# Designing a nanobody against RecO

The target is the DNA repair protein RecO from the Parcubacteria group.

Target sequence: MLTIVLSRRDFREADQIISCYTKAKGKVELLARGVKKITSKNSAHLEPFSLVDIEIAPGKGIGHLTKVQPINYFSSIRNDLQKSLSAGYVVSLLDKILHVGEKDERIFELLFGWLEHLNFQFSIFNFQLLDGFIVKLLNCLGYDITQTGGLSLELKKDLELLKNSDWQVISECANQITGNDKLHQFIYNFLVERLERRVVDWVK

Starting nanobody, numbered sequentially rather than by an antibody scheme: EVQLVESGGGLVQAGGSLRLFCAASGFTFSNDVVAWLRQAPGKRREWVALINFSGFKNYADSVKDRFTISRDNAKNTVSLQMNSLKPEDTAIYFCARFLFIQPTLWGQGTQVTVSS

Computed backbone of the complex, before any changes:
Amino acid sequence: MLTIVLSRRDFREADQIISCYTKAKGKVELLARGVKKITSKNSAHLEPFSLVDIEIAPGKGIGHLTKVQPINYFSSIRNDLQKSLSAGYVVSLLDKILHVGEKDERIFELLFGWLEHLNFQFSIFNFQLLDGFIVKLLNCLGYDITQTGGLSLELKKDLELLKNSDWQVISECANQITGNDKLHQFIYNFLVERLERRVVDWVK
Amino acid sequence: EVQLVESGGGLVQAGGSLRLFCAASGFTFSNDVVAWLRQAPGKRREWVALINFSGFKNYADSVKDRFTISRDNAKNTVSLQMNSLKPEDTAIYFCARFLFIQPTLWGQGTQVTVSS
């Protein structure tokens, strides 16, 4: 099944628990046996935000990862510090806020499309791409930030741009978005309020 | 006063190993992103490895599979295990704290020298 890796953590001496967002089943946690062994062929394919095709076997409590076919490592992201920090933040955030078994193909396509854009784009990274990801994610979760009461005309325009535009438009319009601190702070506060959880601010 | 202090540098032969440490003083690592960067003589500073608040890790291609970054919240440190060292790894190694993409604090650096 088509899958993006969110995180990996050590389990026993040779194994790991892999947190994944799958297209077919949403968020799952999987046991990867022997993945820390030097002879393991799967370890290099399970780096966070990698796109992979996986096979799962039933297990007691959680599924077992049996096969991993690499699709896209997103090497251009990994070779750029700012892009790496952004992608790492996004998969860490999703791993924290999404529940196991919570299926939404729109969230899968959002994450995949954002990673593809970030990997394909070699221009200077701007954090409007991350603000845009969060606005679109909130919309997938049922929270339309553009419907907040009391928005100034400028703030509403910027939020609608982030919500409704594709990534190339957002990248091209980044210099036209005024009040970046105000826009970002509003998005961050909205996210924290709706999730009722502490999340790391990607600016501050 | 808030600072980062690197340690563990030194002279090692090619193929050898070193472990670098980055210790926070005057604050506790919590939501920080910590990166290791290095600067070889006459070259620009380049990034090496990073670790975020939730344990996400990433590495430059030149050190991938040889270097491992780790975070120990109990000791308030971040470490860099460097294996299979090459002469090309000779540099001053810096740790840096990031609030997202912006470096907000730098260490003084520790020298790593790899002899052939």

All structures and binding effects described here are computed, not measured.

## CDR2 and the target's helical surface

Briefly, what does changing the binder's Leu50 to Tyr do to binding?

It impairs predicted binding, so the starting design remains the reference, the best design so far on which each round builds. Leu50 in CDR2 rests against target Leu85. Tyrosine also reaches target Leu81 and Ser84, hydrogen bonding to the serine's side chain and backbone. However, binder Asn58 loses its bond to the backbone of target Arg78, and binder Leu99 leaves target Lys204. Accommodating tyrosine may cost more than its new contacts return.

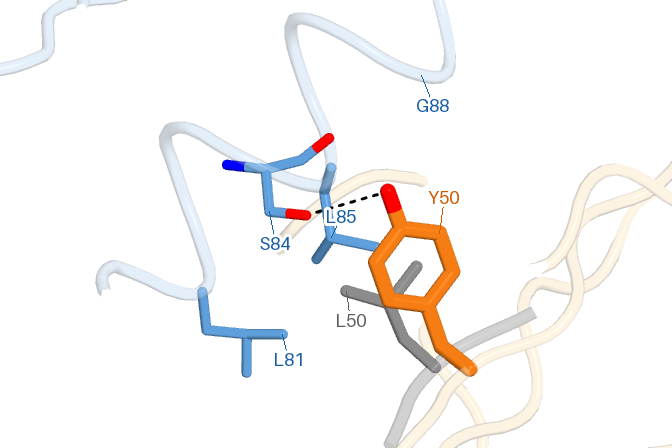
Leu50 to Tyr, with the old side chain gray, the new one orange, and target Leu81, Ser84, Leu85 and Gly88 blue. These views use one predicted model apiece and draw its polar contacts as dashes; the description keeps to bonds found in a majority of the models.

Can you tell me if Ser54 to His compromises binding?

It doesn't; it strengthens predicted binding, and His54 joins the reference. The serine only hydrogen bonds to target Ser92. Histidine lies against target Ser92, Asp95 and Lys96 and hydrogen bonds to Asp95. Its larger polar ring probably covers this stretch of helix better.

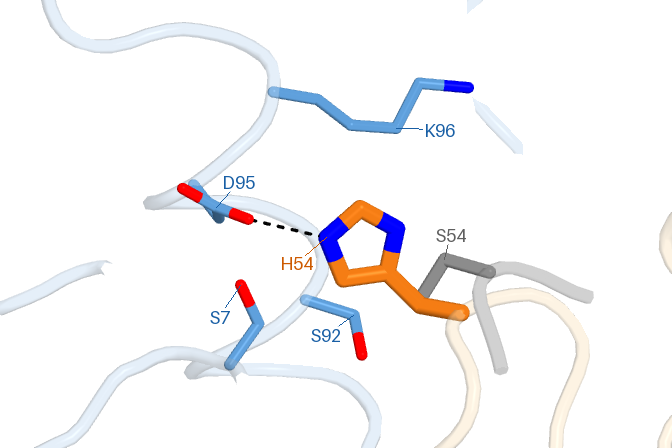
Ser54 to His, with target Ser7, Ser92, Asp95 and Lys96.

Is the Phe56 to Gly variant predicted to strengthen or weaken binding?

It is predicted to weaken it greatly, and the reference stands. The binder's Phe56 sits against target Pro48, Phe49 and Gly88, a nonpolar patch suited to an aromatic ring. With glycine, the binder cannot be placed reliably. Losing the ring and loosening CDR2 are both plausible causes.

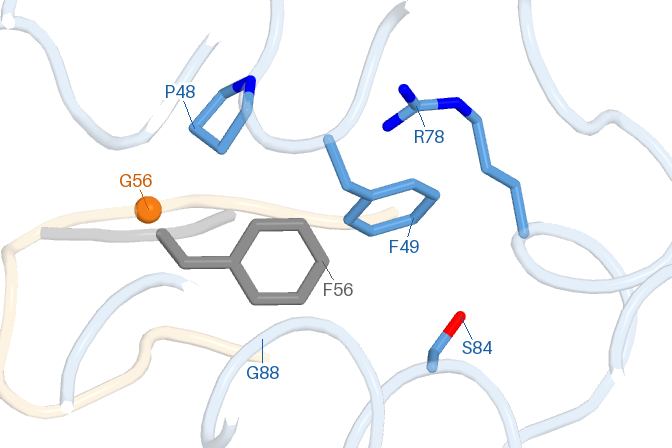
Phe56 to Gly laid onto the earlier design's pose, with target Pro48, Phe49, Arg78, Ser84 and Gly88.

Does His54 to Arg render the binder less effective?

Yes, far less effective in the prediction, so His54 stays. Arginine still touches target Ser92 and Lys96 and forms a salt bridge with Asp95. Elsewhere, binder Phe53 loses target Ser92 and binder Ile101 loses target Phe127. The longer side chain may pair the charges only by disturbing the wider fit.

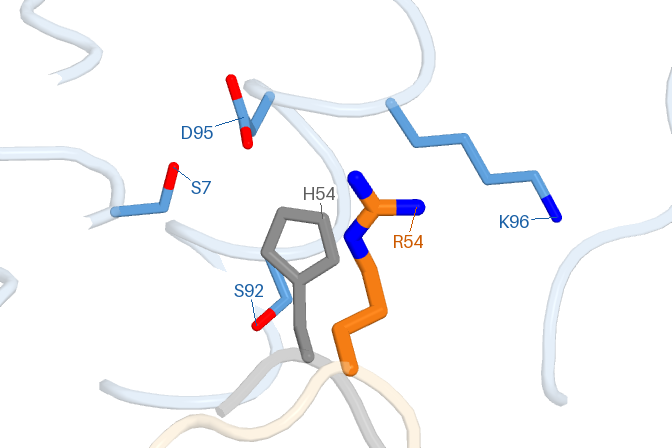
His54 to Arg, with target Ser7, Ser92, Asp95 and Lys96.

## CDR3 and the span of CDR2

How would you characterise the effect of Tyr59 to Gln together with Phe100 to Ser?

Unfavourable: modelled binding suffers, and neither mutation is kept. Binder position 59 only grazes the target, at Arg78 before and Asn79 after. Phe100 in CDR3 nestles among target Ser86, Phe125, Phe127, Leu130 and Trp202, whereas serine keeps Trp202 and hydrogen bonds to the backbone there and at Asp201.

The binder also shifts. Its Trp47, Phe56 and Ile101 gain contacts with target Asn79, Glu47 and Gln82 respectively, while its Asn31, Leu50 and Asn52 lose theirs with target Val200, Leu85 and Gly88. Lost hydrophobic packing is a likely cause, though the round does not separate the mutations.

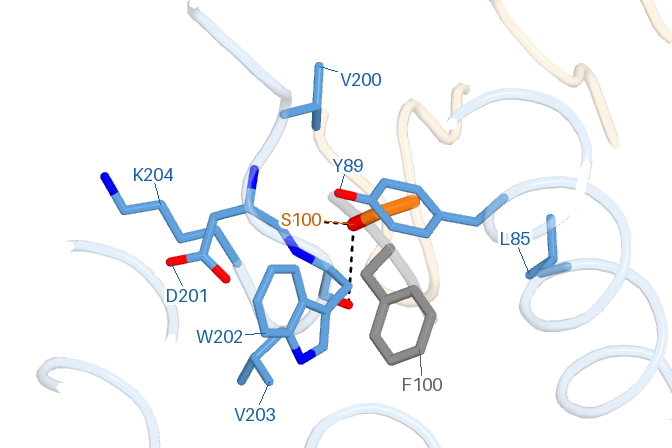
Phe100 to Ser, with target Leu85, Tyr89 and Val200 through Lys204.

What's the effect of Phe53 to Thr on binding?

Negative, and the predicted loss is large, so Phe53 remains. Its ring lies against target Tyr89, Ser92 and Val200, while the threonine variant finds no dependable position on the target. A short, branched side chain probably cannot span that partly hydrophobic surface.

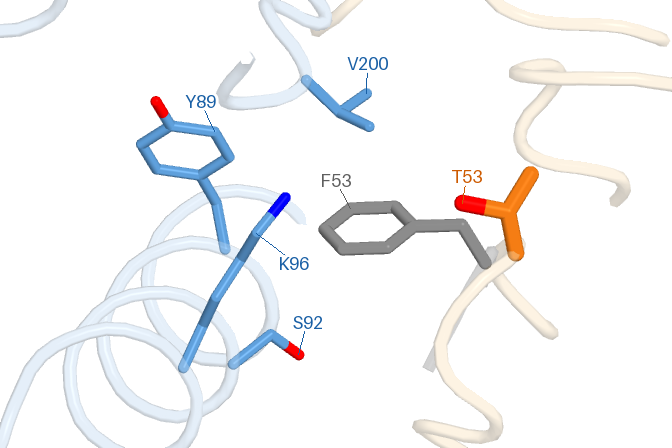
Phe53 to Thr, with target Tyr89, Ser92, Lys96 and Val200.

Briefly, what does Asn52 to Ser do to binding?

It severely impairs computed binding, and the reference is unchanged. The binder's Asn52 hydrogen bonds to target Ser92 and the backbone of Gly88. With serine, the arrangement of the complex is uncertain. Although also polar, serine may lack the reach and geometry of the amide.

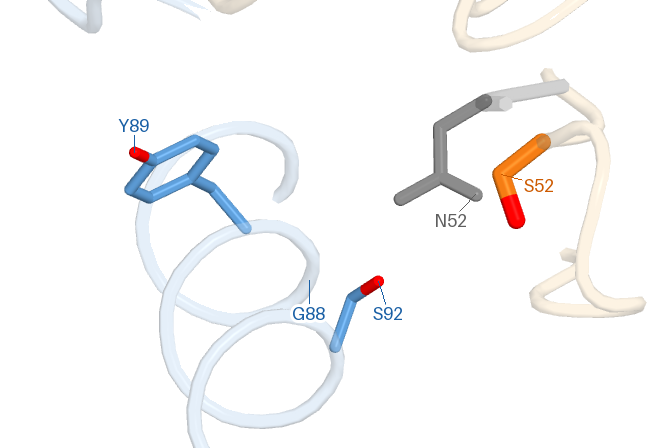
Asn52 to Ser, with target Gly88, Tyr89 and Ser92.

Does Leu50 to Phe compromise binding?

No, it is predicted to strengthen it, and Phe50 enters the reference. Where leucine meets only target Leu85, phenylalanine covers Leu81, Ser84 and Leu85. Tyrosine reaches the same residues yet fares worse, which suggests that this largely hydrophobic helix face welcomes the ring but not the added hydroxyl.

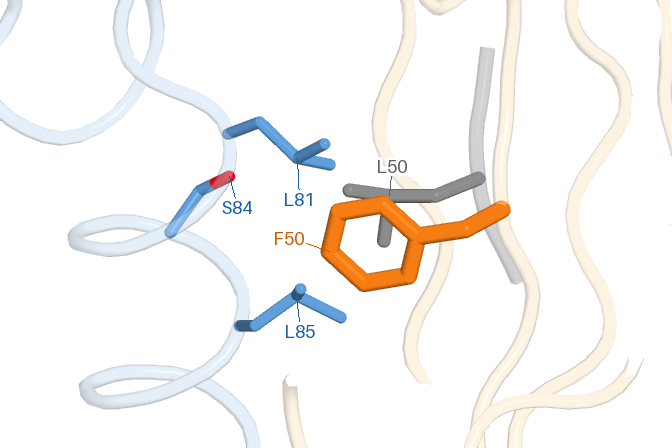
Leu50 to Phe, with target Leu81, Ser84 and Leu85.

Is the Gly55 to Asp variant predicted to strengthen or weaken binding?

It is predicted to strengthen it, and Asp55 is carried forward. Neither residue makes lasting contact with the target from this CDR2 position, although binder Phe98 gains packing against target Leu81. The contacts do not really explain the gain; an effect on loop shape is one possibility.

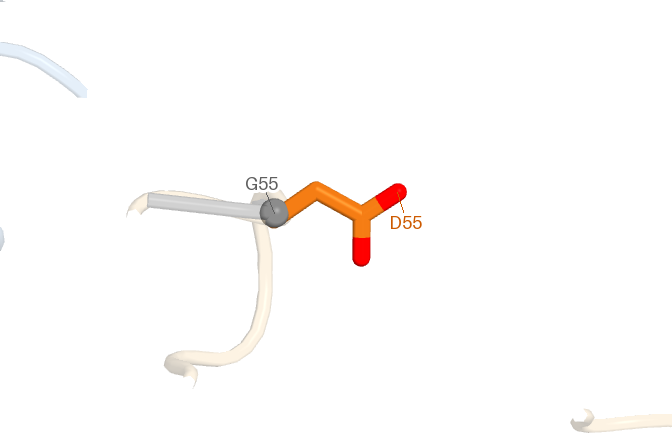
Gly55 to Asp, with no target residue close enough to be drawn.

## CDR2 at the target's Pro48 and Phe49

Do Phe56 to Pro and Asn58 to Tyr together render the binder less effective?

Yes, it is expected to bind far less well, and both are dropped. Proline gives up target Pro48, Phe49 and Gly88 and merely brushes Ser92. Binder Tyr58 takes over that patch and bonds to the Gly88 backbone, but the asparagine's hydrogen bonds to target Ser84 and the Arg78 backbone disappear. Binder His54 also loses target Asp95, and binder Phe53 loses target Lys96. A ring supplied from another position apparently cannot replace the original arrangement.

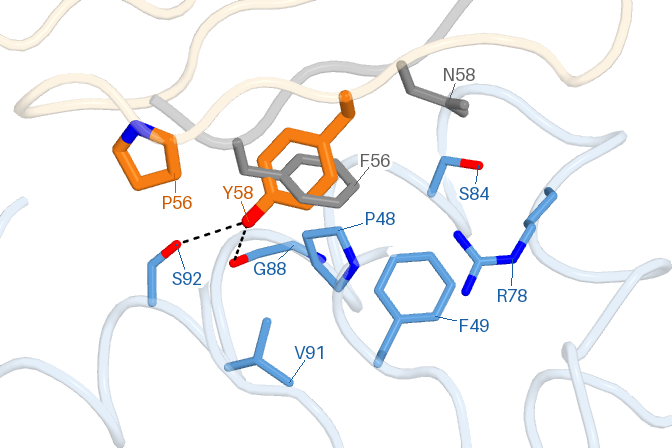
Phe56 to Pro and Asn58 to Tyr, with target Pro48, Phe49, Arg78, Ser84, Gly88, Val91 and Ser92.

How would you characterise the effect of Phe53 to Leu with Asn58 to Ile?

Very unfavourable: predicted binding falls sharply, and the reference holds. Phe53 contacts target Tyr89, Ser92, Lys96 and Val200, while leucine only skims Val200. Isoleucine trades the asparagine's hydrogen bonds for contact with target Pro48 and Phe49. Binder Trp47 and Phe56 pick up contacts, but binder Phe50 loses target Leu81, and binder His54 loses target Ser92 and its bond to Asp95. Either mutation, or both, may unseat CDR2.

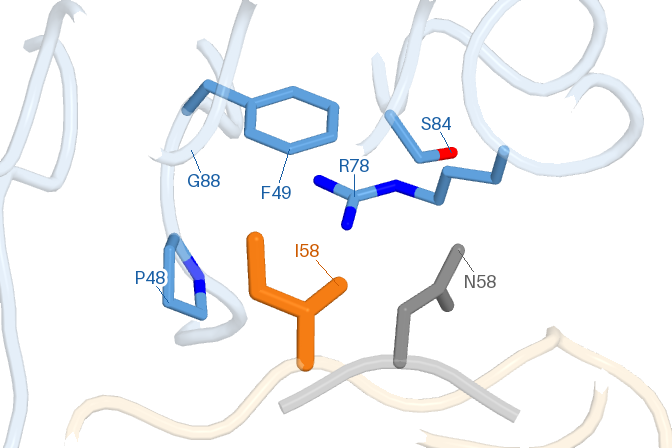
Asn58 to Ile, with target Pro48, Phe49, Arg78, Ser84 and Gly88.

## CDR3 and its partners in CDR2

What's the effect of Phe100 to Gly on binding?

Negative, by a wide predicted margin, so the reference keeps Phe100. The ring contacts target Ser86, Tyr89, Phe125, Phe127, Leu130 and Trp202, whereas glycine hardly reaches the target loop from Asp201 to Lys204. Binder Ile101 gains contact with target Leu130 and bonds through its backbone to Gln82 and Trp202, but no longer packs against Gln82. Binder Phe53 and His54 both lose target Lys96. The new bonds seem unable to repay the lost aromatic packing.

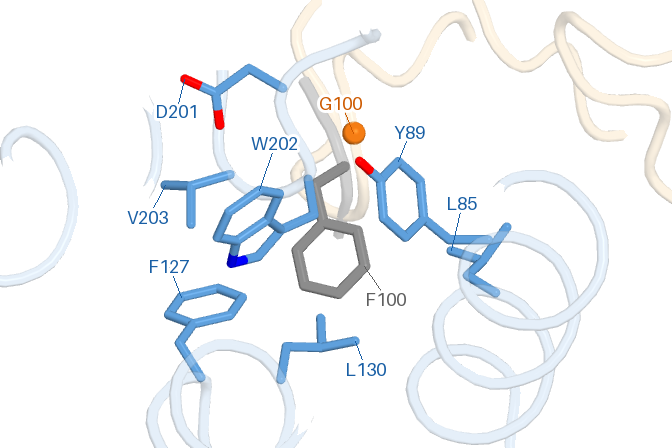
Phe100 to Gly, with target Leu85, Tyr89, Phe127, Leu130 and Asp201 through Val203.

Briefly, what do Phe53 to Arg and Phe100 to Leu do to binding?

They greatly impair it in the model, and neither is retained. The pair removes the CDR2 ring beside target Tyr89 and Val200 and the CDR3 ring beside target Phe125, Phe127 and Trp202. No trustworthy complex emerges. Arginine's positive charge may sit poorly near target Lys96, but the blame cannot be assigned to either mutation.

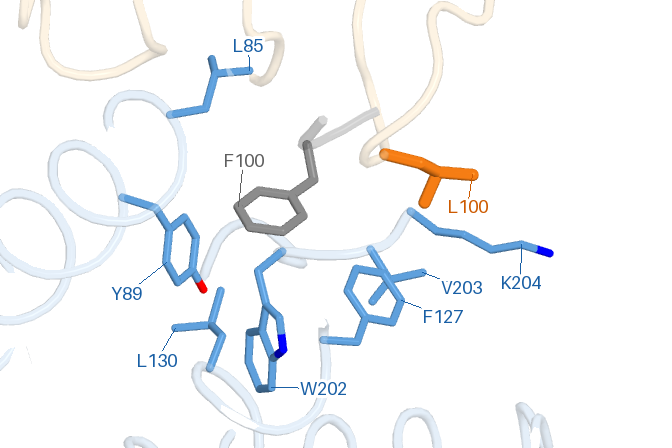
Phe100 to Leu laid onto the earlier design's pose, with target Leu85, Tyr89, Phe127, Leu130 and Trp202 through Lys204.

Is binding compromised by Phe100 to Gly together with Ile101 to Tyr?

It isn't; predicted binding strengthens, and both mutations join the reference. Glycine again surrenders the ring's packing, only brushing target Leu85 and Asp201 through Lys204. Binder Tyr101 keeps isoleucine's contacts with target Gln82, Phe125 and Phe127, loses Leu85, and adds a hydrogen bond from its own backbone to Gln82.

Since Gly100 alone fares far worse against the same reference, Tyr101 makes the difference here. Perhaps its ring restores aromatic packing while glycine gives it room, though Tyr101 is not tested alone.

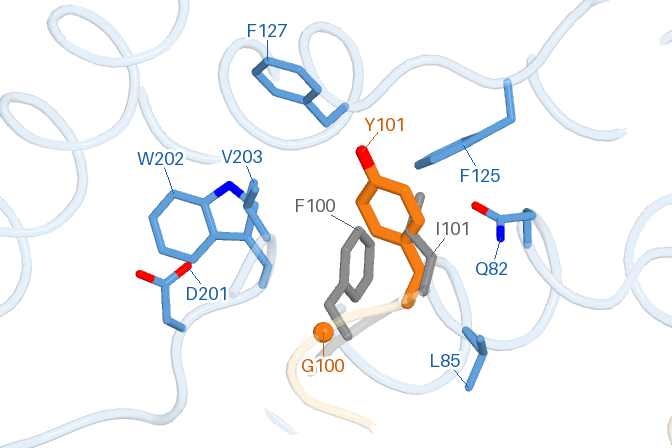
Phe100 to Gly and Ile101 to Tyr, with target Gln82, Leu85, Phe125, Phe127 and Asp201 through Val203.

Is the variant with Phe50 to Tyr and Leu99 to Phe predicted to strengthen or weaken binding?

It is predicted to weaken it greatly, and is set aside. In the reference, binder Phe50 covers target Leu81, Ser84 and Leu85, and binder Leu99 leans on target Lys204. The variant's placement is too uncertain to read contacts from. The earlier Tyr50 result makes the hydroxyl a suspect, but the bulkier Phe99 may contribute.

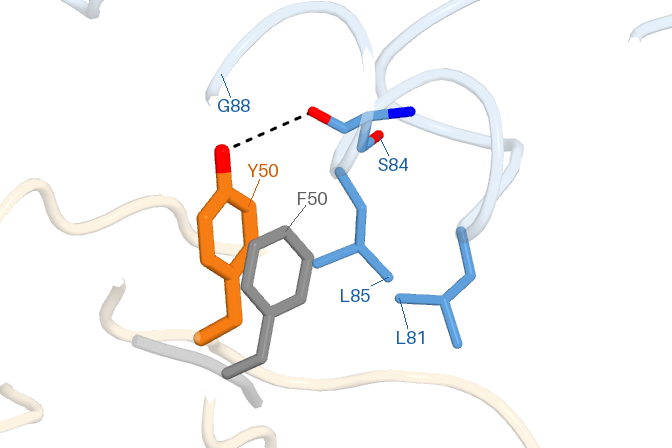
Phe50 to Tyr, with target Leu81, Ser84, Leu85 and Gly88.

Does Leu99 to Asn render the binder less effective?

No, it is computed to be about equally effective, and the reference keeps Leu99. Asparagine preserves the contact with target Lys204, and also touches Val203 and hydrogen bonds to its backbone. This target loop seems to accept either a polar or a nonpolar partner of this size.

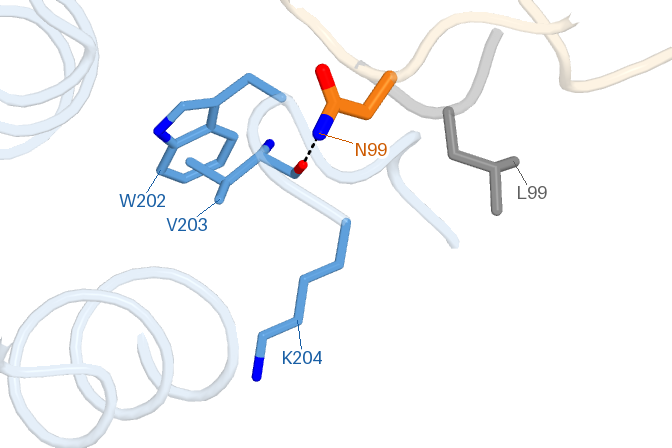
Leu99 to Asn, with target Trp202, Val203 and Lys204.

How would you characterise the effect of Phe50 to Asn with Tyr101 to Phe?

Strongly unfavourable: predicted binding suffers badly, and neither is adopted. Asparagine puts a small polar group where the binder's ring covers target Leu81 and Leu85. Phenylalanine removes the hydroxyl from the residue facing target Gln82, Phe125 and Phe127. The first is the more drastic chemical change, but with paired mutations and no reliable bound structure, the cause stays open.

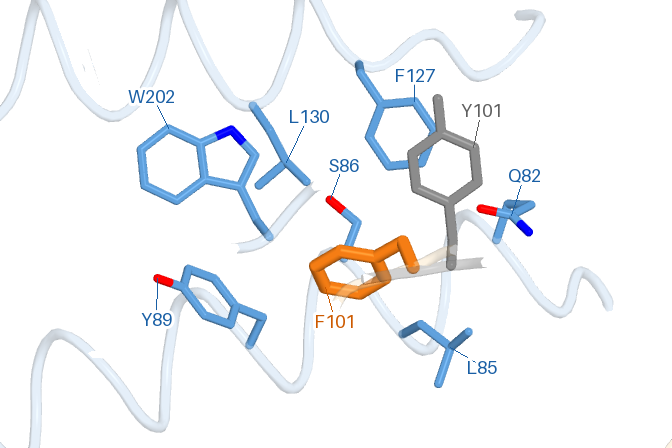
Tyr101 to Phe, with target Gln82, Leu85, Ser86, Tyr89, Phe127, Leu130 and Trp202.

## The whole interface

Which design is best overall?

It carries Leu50 to Phe, Ser54 to His, Gly55 to Asp, Phe100 to Gly and Ile101 to Tyr. It is predicted to bind far better than the starting nanobody, and its interface is modelled with confidence.

Its sequence is: EVQLVESGGGLVQAGGSLRLFCAASGFTFSNDVVAWLRQAPGKRREWVAFINFHDFKNYADSVKDRFTISRDNAKNTVSLQMNSLKPEDTAIYFCARFLGYQPTLWGQGTQVTVSS

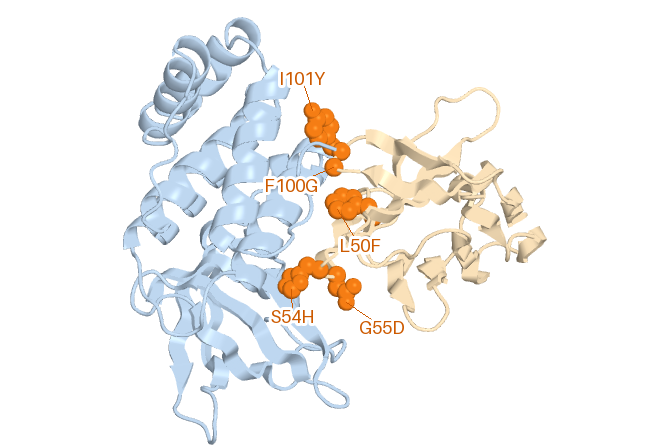
The whole final complex, with the target pale blue, the binder pale orange and the side chains that differ from the start as orange spheres.

What does this target want from a binder?

The predictions favor a CDR2 that alternates aromatic and polar side chains. Binder Phe50 covers target Leu81 and Leu85, binder Phe53 meets target Tyr89 and Val200, and binder Phe56 lies on target Pro48 and Phe49. Among these rings, the binder's Asn52 hydrogen bonds to target Gly88 and Ser92, its His54 to target Asp95, and its Asn58 to target Arg78 and Ser84. Asp at binder position 55 appears to help indirectly.

In CDR3, the predictions favor an aromatic ring against target Phe125 and Phe127, best supplied here by binder Tyr101 beside Gly100. Binder position 99 accepts Leu or Asn.

They disfavor shrinking binder residues 52, 53 or 56, placing Tyr at 50 or Arg at 54, and removing the ring at 100 without supplying one next door. Replacing binder Asn58 also looks risky, though it is tried only in pairs. An added hydrogen bond or salt bridge is not enough to improve predicted binding when the surrounding fit suffers.